# Side-chain changes in a minibinder against a bacterial Aha1-like domain

The site posed a problem of mixed chemistry: a helical binder had to cover aromatic and aliphatic side chains while accommodating the histidines and charged groups among them. The target was a bacterial Activator of Hsp90 ATPase homologue 1/2-like C-terminal domain-containing protein, and the binder was a 76-residue minibinder. All structures and binding effects described here were computed rather than measured.

Target sequence: MDGHPSFPDPVTKSIDIQAAPTTVWQALTDPVRMPAWMSEEPLEVVTDWAIGSPIVIRGVLHGRLRFENSGIVRVFEAGRALEYSHWSSLSRRALADAPENHVGIALRLHPSDHGTRLELYLSNLGHYAVYGHMNFYWEVTLAVLKRYCEAEAR

Starting binder sequence: DEEDKKIVKKIFKKFRKYLRKIAKYKKENDDIDEDEIIIILEFLIVSAQRAGIFFRGTGNPDYLIELIELIKEFRD

A model of the two together, with the target as the first chain:
Amino acid sequence: MDGHPSFPDPVTKSIDIQAAPTTVWQALTDPVRMPAWMSEEPLEVVTDWAIGSPIVIRGVLHGRLRFENSGIVRVFEAGRALEYSHWSSLSRRALADAPENHVGIALRLHPSDHGTRLELYLSNLGHYAVYGHMNFYWEVTLAVLKRYCEAEAR
Amino acid sequence: DEEDKKIVKKIFKKFRKYLRKIAKYKKENDDIDEDEIIIILEFLIVSAQRAGIFFRGTGNPDYLIELIELIKEFRD
């Protein structure tokens, strides 16, 4: 990536959620619940969370730009941790669907005095466009997830 | 509320810093893939809209307007 701007890789984020770890885990892993905090527009999540199996997320931006994000489940420790890879069809012109271009998305839960501390790790963000998409999407989305989980806990 | 204002302010500060870096890179390089830039801008716009929707209790259009103006400057 000669001459391209560089950004942090990996990226870590954390957020405190005033909801039980079981509530947060269900929001993170139930394909029926995931669309509610992941997108404002229609979203489909297809996964059985089996290690080595696919996770596919299909959606639309601005009512017309369809995308498919595909990946493989790498880690699934019920109630504690998950990780999957991510490659988006929106990148297909610039970045081949190859292991060197697969983003790692990892989430870990820790019980806390008032609920759950959720940690996010994003890895393999070498390309500036991938960094921009993943870093800022998850910055906003973690805050949305917090609101979602706290509303569910009431 | 004040916590929501802090969340929005932090998010937009990060957007601004990112856009300034990419704008500098764009000015210094002739061979940037315009399709990549357009996709990035769409994701940033969606992210800003989501922040406004979920934290609309702040009703803070100044940060959204600032981001939109920065995106316009980026395209120029």
């Amino acid at each position: 990536m000669d001459g391209h701007p560089s950004f942090p890789d990996p990226v870590t984020k954390s957020i405190d959620i005033q909801a039980a770890p079981t509530t947060v885990w269900q929001a993170l892993t139930d394909p029926v619940r995931m669309p509610a905090w992941m997108s404002e527009e229609p979203l489909e999540v297809v996964t059985d969370w089996a290690i080595g199996s696919p996770i596919v997320i299909r959606g639309v931006l601005h009512g017309r730009l369809r995308f498919e994000n595909s990946g493989i489940v790498r880690v699934f420790e019920a109630g504690r941790a998950l990780e999957y890879s991510h490659w988006s069809s929106l990148s297909r012109r610039a970045l081949a669907d190859a292991p060197e271009n697969h983003v790692g998305i990892a989430l870990r839960l820790h019980p806390s005095d008032h609920g759950t501390r959720l940690e996010l790790y994003l890895s393999n963000l070498g390309h500036y466009a991938v960094y921009g998409h993943m870093n800022f999407y998850w910055e906003v989305t973690l805050a949305v997830l917090k609101r979602y989980c706290e509303a569910e806990a009431r | 509320d004040e916590e929501d204002k802090k969340i929005v302010k932090k998010i937009f500060k990060k957007f601004r810093k990112y856009l300034r870096k990419i704008a500098k890179y764009k000015k210094e390089n002739d061979d940037i893939d315009e399709d990549e830039i357009i996709i990035i801008l769409e994701f940033l716009i969606v992210s800003a809209q989501r922040a406004g929707i979920f934290f609309r209790g702040t009703g803070n259009p100044d940060y959204l307007i600032e981001l939109i103006e920065l995106i316009k400057e980026f395209r120029d």

In each round, a script mutated the best binder so far, called the working design, and the variant was compared with it.

## Round 1: Thr58Val

The binder with valine in place of Thr58 was predicted to bind about as avidly as the starting design. Neither side chain at this second-helix position made steady contact with the target, which probably explained why exchanging a hydroxyl for a methyl mattered little. Thr58 was retained.

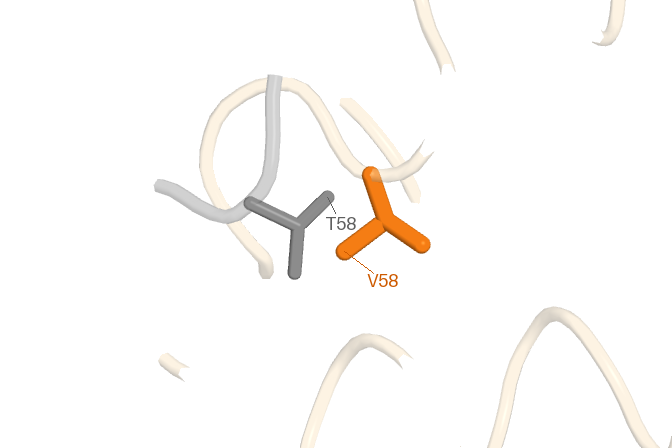
Valine (orange) in place of Thr58 (gray), with no target residue (blue in other close-ups) near enough to draw. The close-ups each come from a single predicted structure, whose polar contacts are dashed; only those that persist from model to model count as bonds in the text.

## Round 2: Tyr18Asn and Ile22Ser

When asparagine in place of Tyr18 and serine in place of Ile22 were introduced, predicted binding was greatly weakened. Both original first-helix residues had rested against target Phe7, and the tyrosine had also reached target Tyr131, Gly132 and Phe136. The variant could not be placed reliably on the target and was discarded. Small polar side chains presumably covered this aromatic surface poorly.

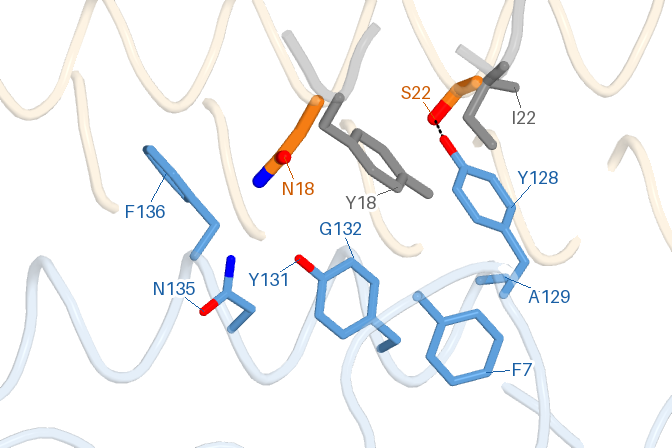
Asparagine in place of Tyr18 and serine in place of Ile22, with target Phe7, Tyr128 and Phe136.

## Round 3: Lys14Glu and Ser47Asp

Computed binding improved after the introduction of glutamate in place of Lys14 and aspartate in place of Ser47. On the second helix, serine had only grazed the target, whereas aspartate hydrogen-bonded to target His133 and lay against Phe136 and Tyr137. On the first, Glu14 replaced a salt bridge to target Glu139 with a like-charge approach, but binder Lys10 took over the bridge. The new hydrogen bond was a plausible benefit, although neither mutation was tested alone. Both were carried forward.

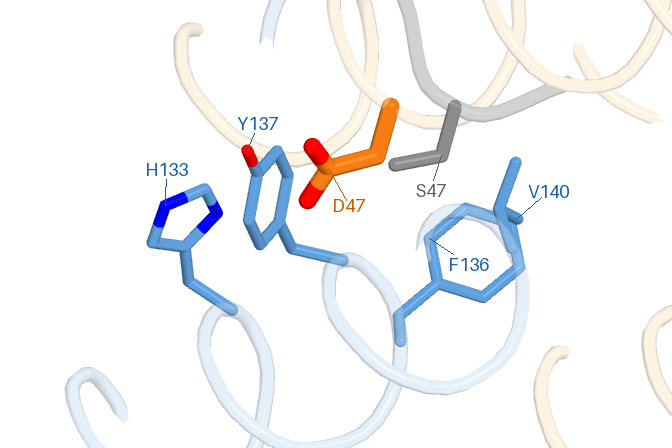
Aspartate in place of Ser47, with target His133, Phe136, Tyr137 and Val140.

## Round 4: Arg50Tyr and Ala51Phe

With tyrosine in place of Arg50 and phenylalanine in place of Ala51, modelled binding weakened sharply. From the second helix, arginine had hydrogen-bonded to target Thr141 and the backbone of Trp37 and Met38. Both new rings touched target Val140, but this packing apparently did not repay the lost polar bonds, or the added bulk fitted badly. Neither was kept.

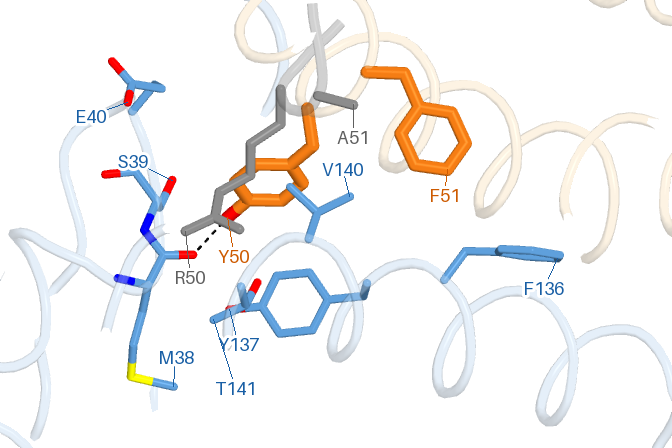
Tyrosine in place of Arg50 and phenylalanine in place of Ala51, with target Phe136, Tyr137 and Val140.

## Round 5: Glu36His and Asp47Glu

The binder with histidine in place of Glu36 and glutamate in place of Asp47 was expected to bind less avidly than the working design. Position 36, early in the second helix, traded hydrogen bonds to target His127 and Tyr128 for contact with Ala94 and Ala129. The longer acid at position 47 lost the bond to target His133. Either loss could have contributed, and the pair was dropped.

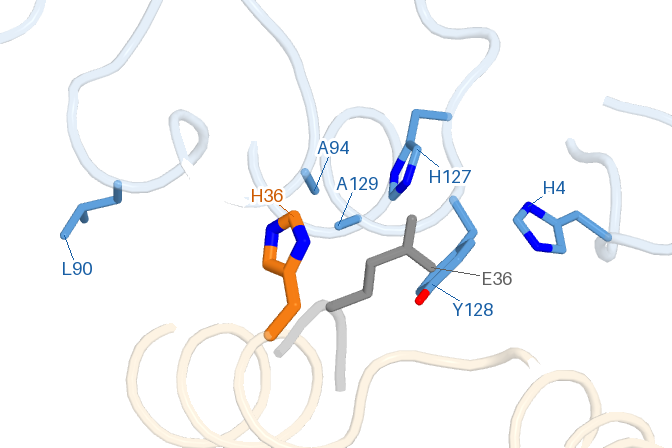
Histidine in place of Glu36, with target Ala94, His127, Tyr128 and Ala129.

## Round 6: Asp47Phe

When phenylalanine was introduced in place of Asp47, predicted binding was essentially unchanged. The hydrogen bond to target His133 disappeared, and the ring settled against target Phe136 and Val140. Aromatic packing may have compensated, as may a new salt bridge between binder Arg50 and target Glu40. Asp47 stayed.

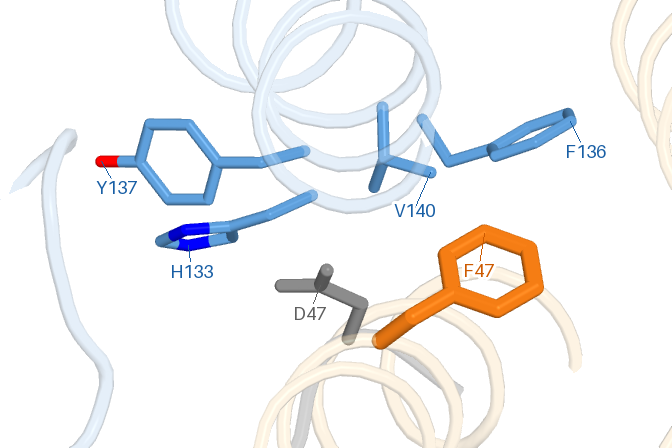
Phenylalanine in place of Asp47, with target His133, Phe136 and Val140.

## Round 7: Arg50Ile

Computed binding deteriorated severely with isoleucine in place of Arg50. No dependable bound arrangement emerged. A short, branched hydrocarbon could offer none of arginine's hydrogen bonds to target Trp37, Met38 and Thr141. Consistent with round 4, this single mutation suggested a need for arginine's reach and multiple donors, and Arg50 was retained.

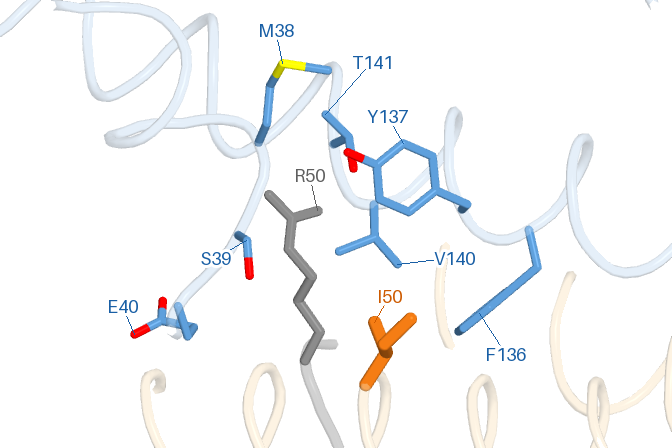
Isoleucine in place of Arg50, with target Met38, Glu40 and Thr141.

## Round 8: Tyr25Gln and Val46Ala

With glutamine in place of Tyr25 and alanine in place of Val46, predicted binding weakened greatly. The first-helix tyrosine had covered target Gly3, His4, Pro5 and Tyr128, while the second-helix valine had met target Leu61 and His62. The variant's position on the target was uncertain, so lost packing at either site remained only a likely explanation. Both mutations were rejected.

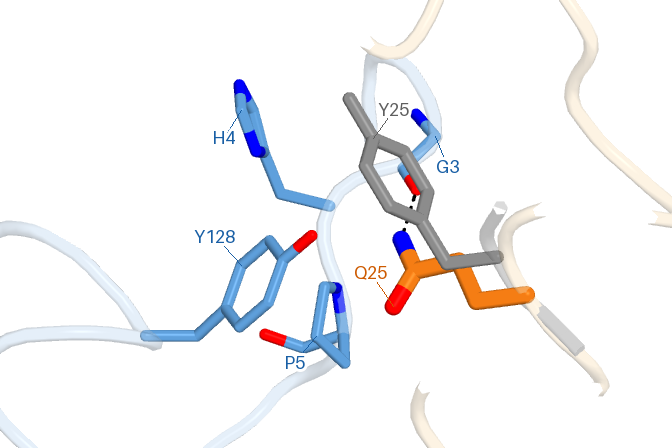
Glutamine in place of Tyr25, with target Gly3, His4, Pro5 and Tyr128.

## Round 9: Lys21Arg and Phe55Leu

The binder with arginine in place of Lys21 and leucine in place of Phe55 was predicted to bind about as avidly as the working design. Arginine preserved lysine's charge, its hydrogen bond to the backbone of target Ser6 and its contact with Phe7. Phe55, late in the binder's second helix, had merely brushed target Ala143, so leucine's lack of steady contact probably cost little. Neither was adopted.

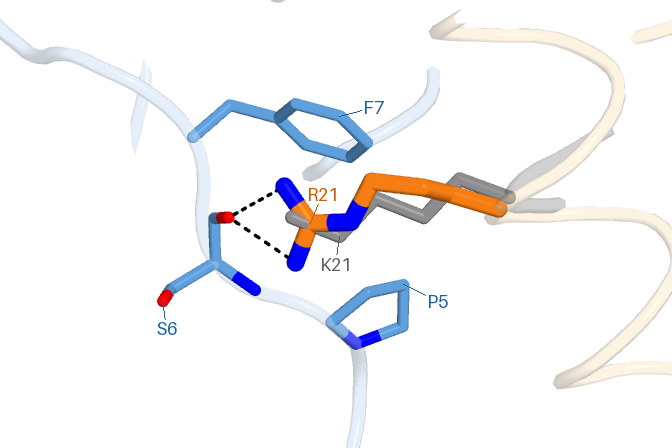
Arginine in place of Lys21, with target Pro5, Ser6 and Phe7.

## Round 10: Asp47Leu

When leucine was introduced in place of Asp47, modelled binding was weakened. Leucine still touched target Phe136 but lost the His133 hydrogen bond and the Tyr137 contact, and it did not reach target Val140 as phenylalanine had. Hydrophobicity alone therefore seemed insufficient to replace aspartate, which was kept.

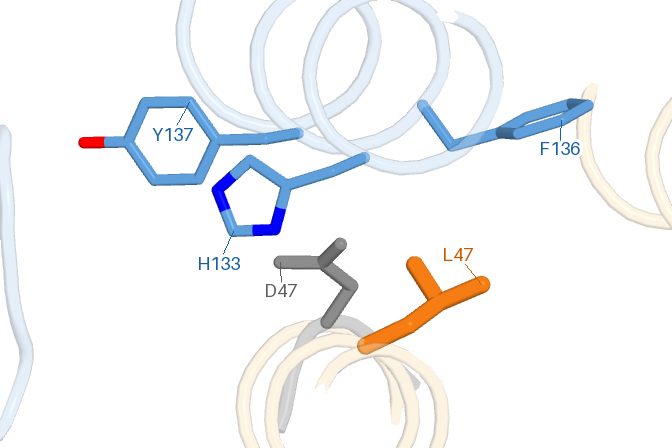
Leucine in place of Asp47, with target His133, Phe136 and Tyr137.

## Round 11: Tyr25Ala and Phe54Tyr

Predicted binding deteriorated sharply after the introduction of alanine in place of Tyr25 and tyrosine in place of Phe54. Alanine kept contact with target Pro5 but lost Gly3, His4 and Tyr128, and neighbouring binder residues came away from target Phe7. The new second-helix tyrosine preserved phenylalanine's packing and added target Val140. This pointed to position 25 as the likelier cause without isolating it, and the pair was discarded.

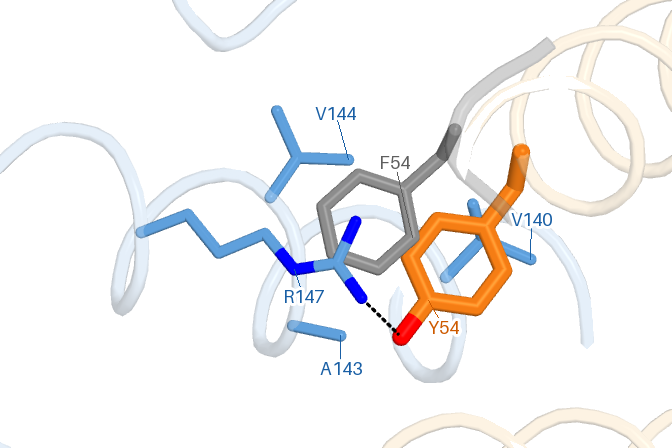
Tyrosine in place of Phe54, with target Val140, Ala143, Val144 and Arg147.

## Round 12: Glu14Leu and Phe15Arg

With leucine in place of Glu14 and arginine in place of Phe15, computed binding weakened greatly. The complex could not be modelled with confidence. Leucine removed a negative charge near target Glu139, but any benefit may have been outweighed by putting a charged group where phenylalanine had met target Phe136. Neither first-helix mutation was kept.

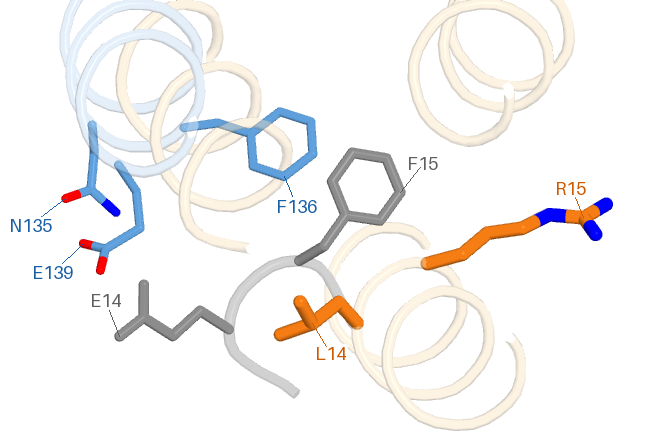
Leucine in place of Glu14 and arginine in place of Phe15, overlaid on the earlier design's pose, with target Asn135, Phe136 and Glu139.

## Round 13: Ile39Leu

The binder with leucine in place of Ile39 was expected to bind far more avidly than the working design. At this second-helix position, isoleucine had touched only target Ser91, whereas leucine also engaged Leu90, Ala94 and Leu95. The two side chains are isomers, so shape was the probable cause: branching farther from the backbone appeared to bring the methyl groups into this nonpolar patch. Leu39 was carried forward.

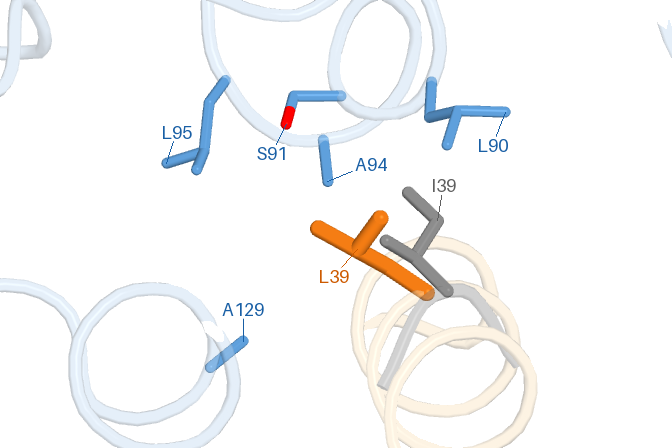
Leucine in place of Ile39, with target Leu90, Ser91, Ala94 and Leu95.

## Round 14: Phe15Tyr and Phe43Met

When tyrosine in place of Phe15 and methionine in place of Phe43 were introduced, predicted binding was weakened. Tyrosine still met target Phe136, while methionine, on the second helix, kept target His133 and exchanged Ala129 for Leu90. These similar contacts did not explain the decline, though burying a hydroxyl or losing a rigid ring could have been costly. Both phenylalanines stayed.

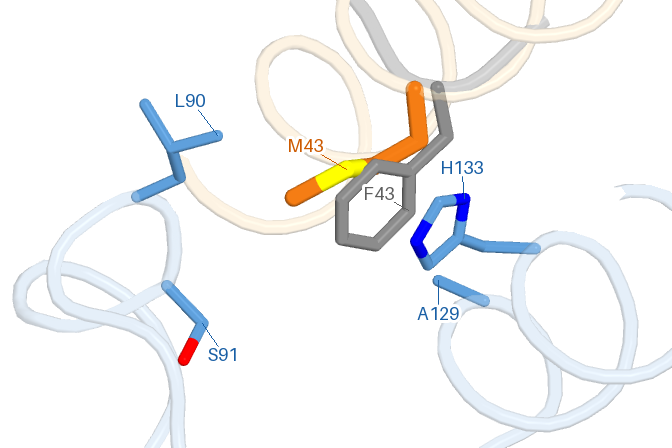
Methionine in place of Phe43, with target Leu90, Ala129 and His133.

## Round 15: Glu14Lys and Tyr25Ile

Modelled binding deteriorated severely with lysine in place of Glu14 and isoleucine in place of Tyr25. The restored lysine touched target Phe136 and Glu139 without recovering its salt bridge. Isoleucine held target Tyr128 but lost Gly3, His4 and Pro5, again suggesting that the target's N-terminal segment favored a broad ring. The two effects could not be separated, and the variant was dropped.

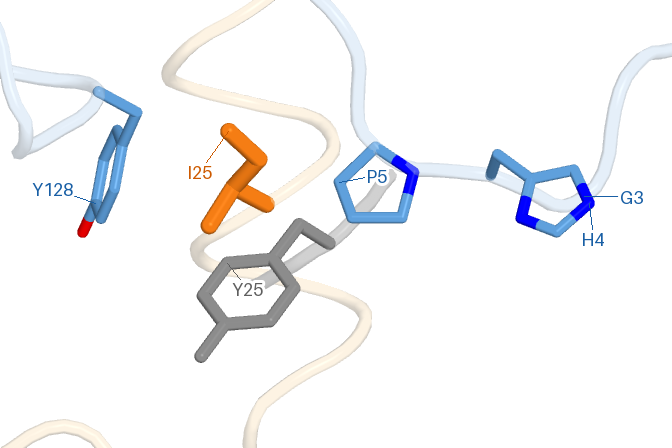
Isoleucine in place of Tyr25, with target Gly3, His4, Pro5 and Tyr128.

## Round 16: Glu3Arg

With arginine in place of Glu3, predicted binding held steady. Glutamate, at the start of the first helix, had made only glancing contact with target Lys146. Arginine brought a like charge near that lysine, but solvent and side-chain flexibility probably softened the repulsion. Glu3 was retained.

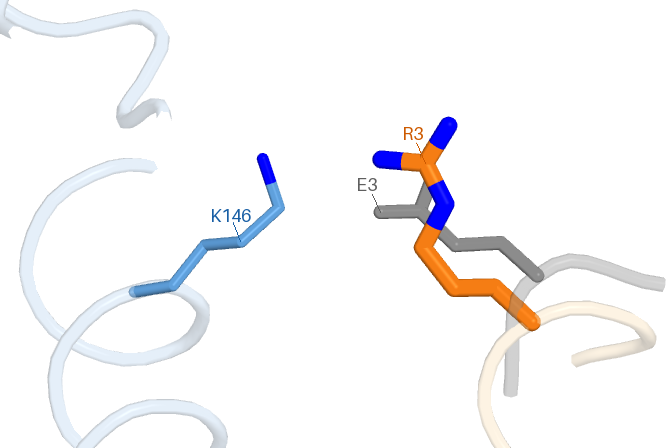
Arginine in place of Glu3, with target Lys146.

## Round 17: Ile22Trp

The binder with tryptophan in place of Ile22 was predicted to bind far less avidly than the working design. Isoleucine had fitted against target Phe7 and Tyr128. The indole added target His4, His127 and Ala129 but left Phe7, and binder Tyr18 lost both its contact with that ring and its hydrogen bond to the backbone of target Tyr128. The extra bulk seemed to disrupt neighbouring interactions, and Ile22 stayed.

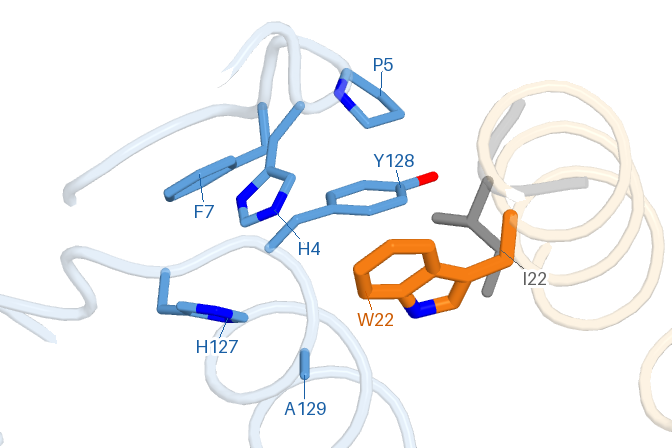
Tryptophan in place of Ile22, with target His4, Phe7, His127 and Tyr128.

## Round 18: Tyr18Leu

When leucine was introduced in place of Tyr18, computed binding was weakened. Leucine maintained contact with target Gly132 and Phe136 but lost Phe7, Tyr131 and the hydrogen bond to the Tyr128 backbone. A shorter nonpolar side chain apparently did only part of tyrosine's work, and the mutation was rejected.

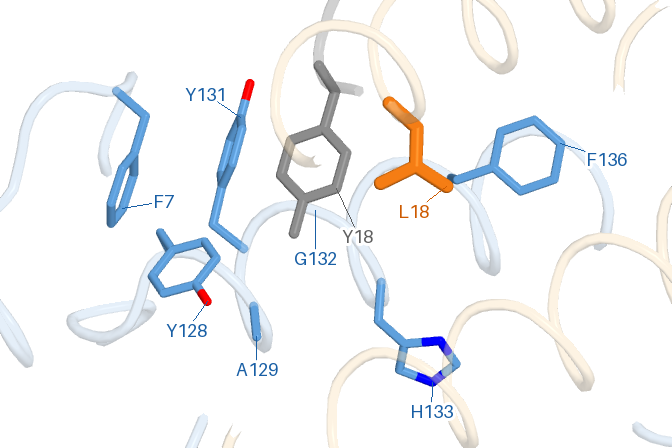
Leucine in place of Tyr18, with target Phe7, Tyr131, Gly132 and Phe136.

## Round 19: Ile45Ser

Predicted binding improved after serine was put in place of Ile45. The second-helix isoleucine had scarcely reached target His62, whereas serine lay against this loop residue and hydrogen-bonded to it. A small hydroxyl group probably suited the polar imidazole better, although contacts also shifted elsewhere, including loss of the salt bridge between binder Asp4 and target Arg147. Ser45 was adopted.

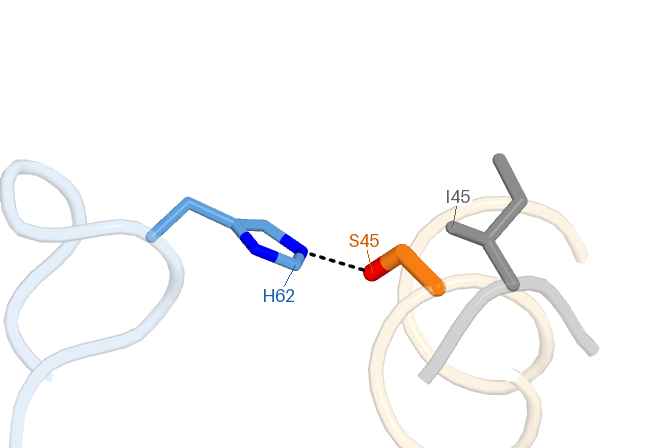
Serine in place of Ile45, with target His62.

## The design with Lys14Glu, Ile39Leu, Ile45Ser and Ser47Asp

The best design combined the mutations of rounds 3, 13 and 19. It was predicted to bind far better than the starting design, and its interface was modelled with confidence.

Final binder sequence: DEEDKKIVKKIFKEFRKYLRKIAKYKKENDDIDEDEIILILEFLSVDAQRAGIFFRGTGNPDYLIELIELIKEFRD

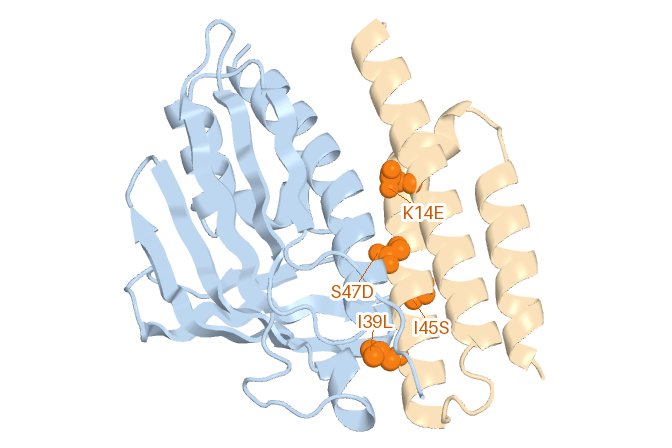
The final complex, with the target pale blue, the binder pale orange and the side chains that differ from the start as orange spheres.

On the binder's first helix, the predictions favored tyrosine at position 18 and a compact isoleucine at 22, although the latter's direct contacts were absent from the final model. They also supported the binder's Phe15 against target Phe136, and its Tyr25 against target Pro5 and Tyr128, but only through paired mutations. The contribution of Glu14 was never isolated.

On the second helix, they favored leucine at 39 for the patch around target Ala94 and Leu95, serine at 45 for target His62, and arginine at 50 for target Thr141 and the Trp37 backbone. Phenylalanine at 43 was tentatively preferred. Position 47 accepted a hydrogen-bonding aspartate or a phenylalanine ring, while the changes at 3, 21, 55 and 58 made little difference. The predictions argued against replacing Arg50, putting a bulky ring at 22, removing the rings at 18 or 25, and using leucine at 47.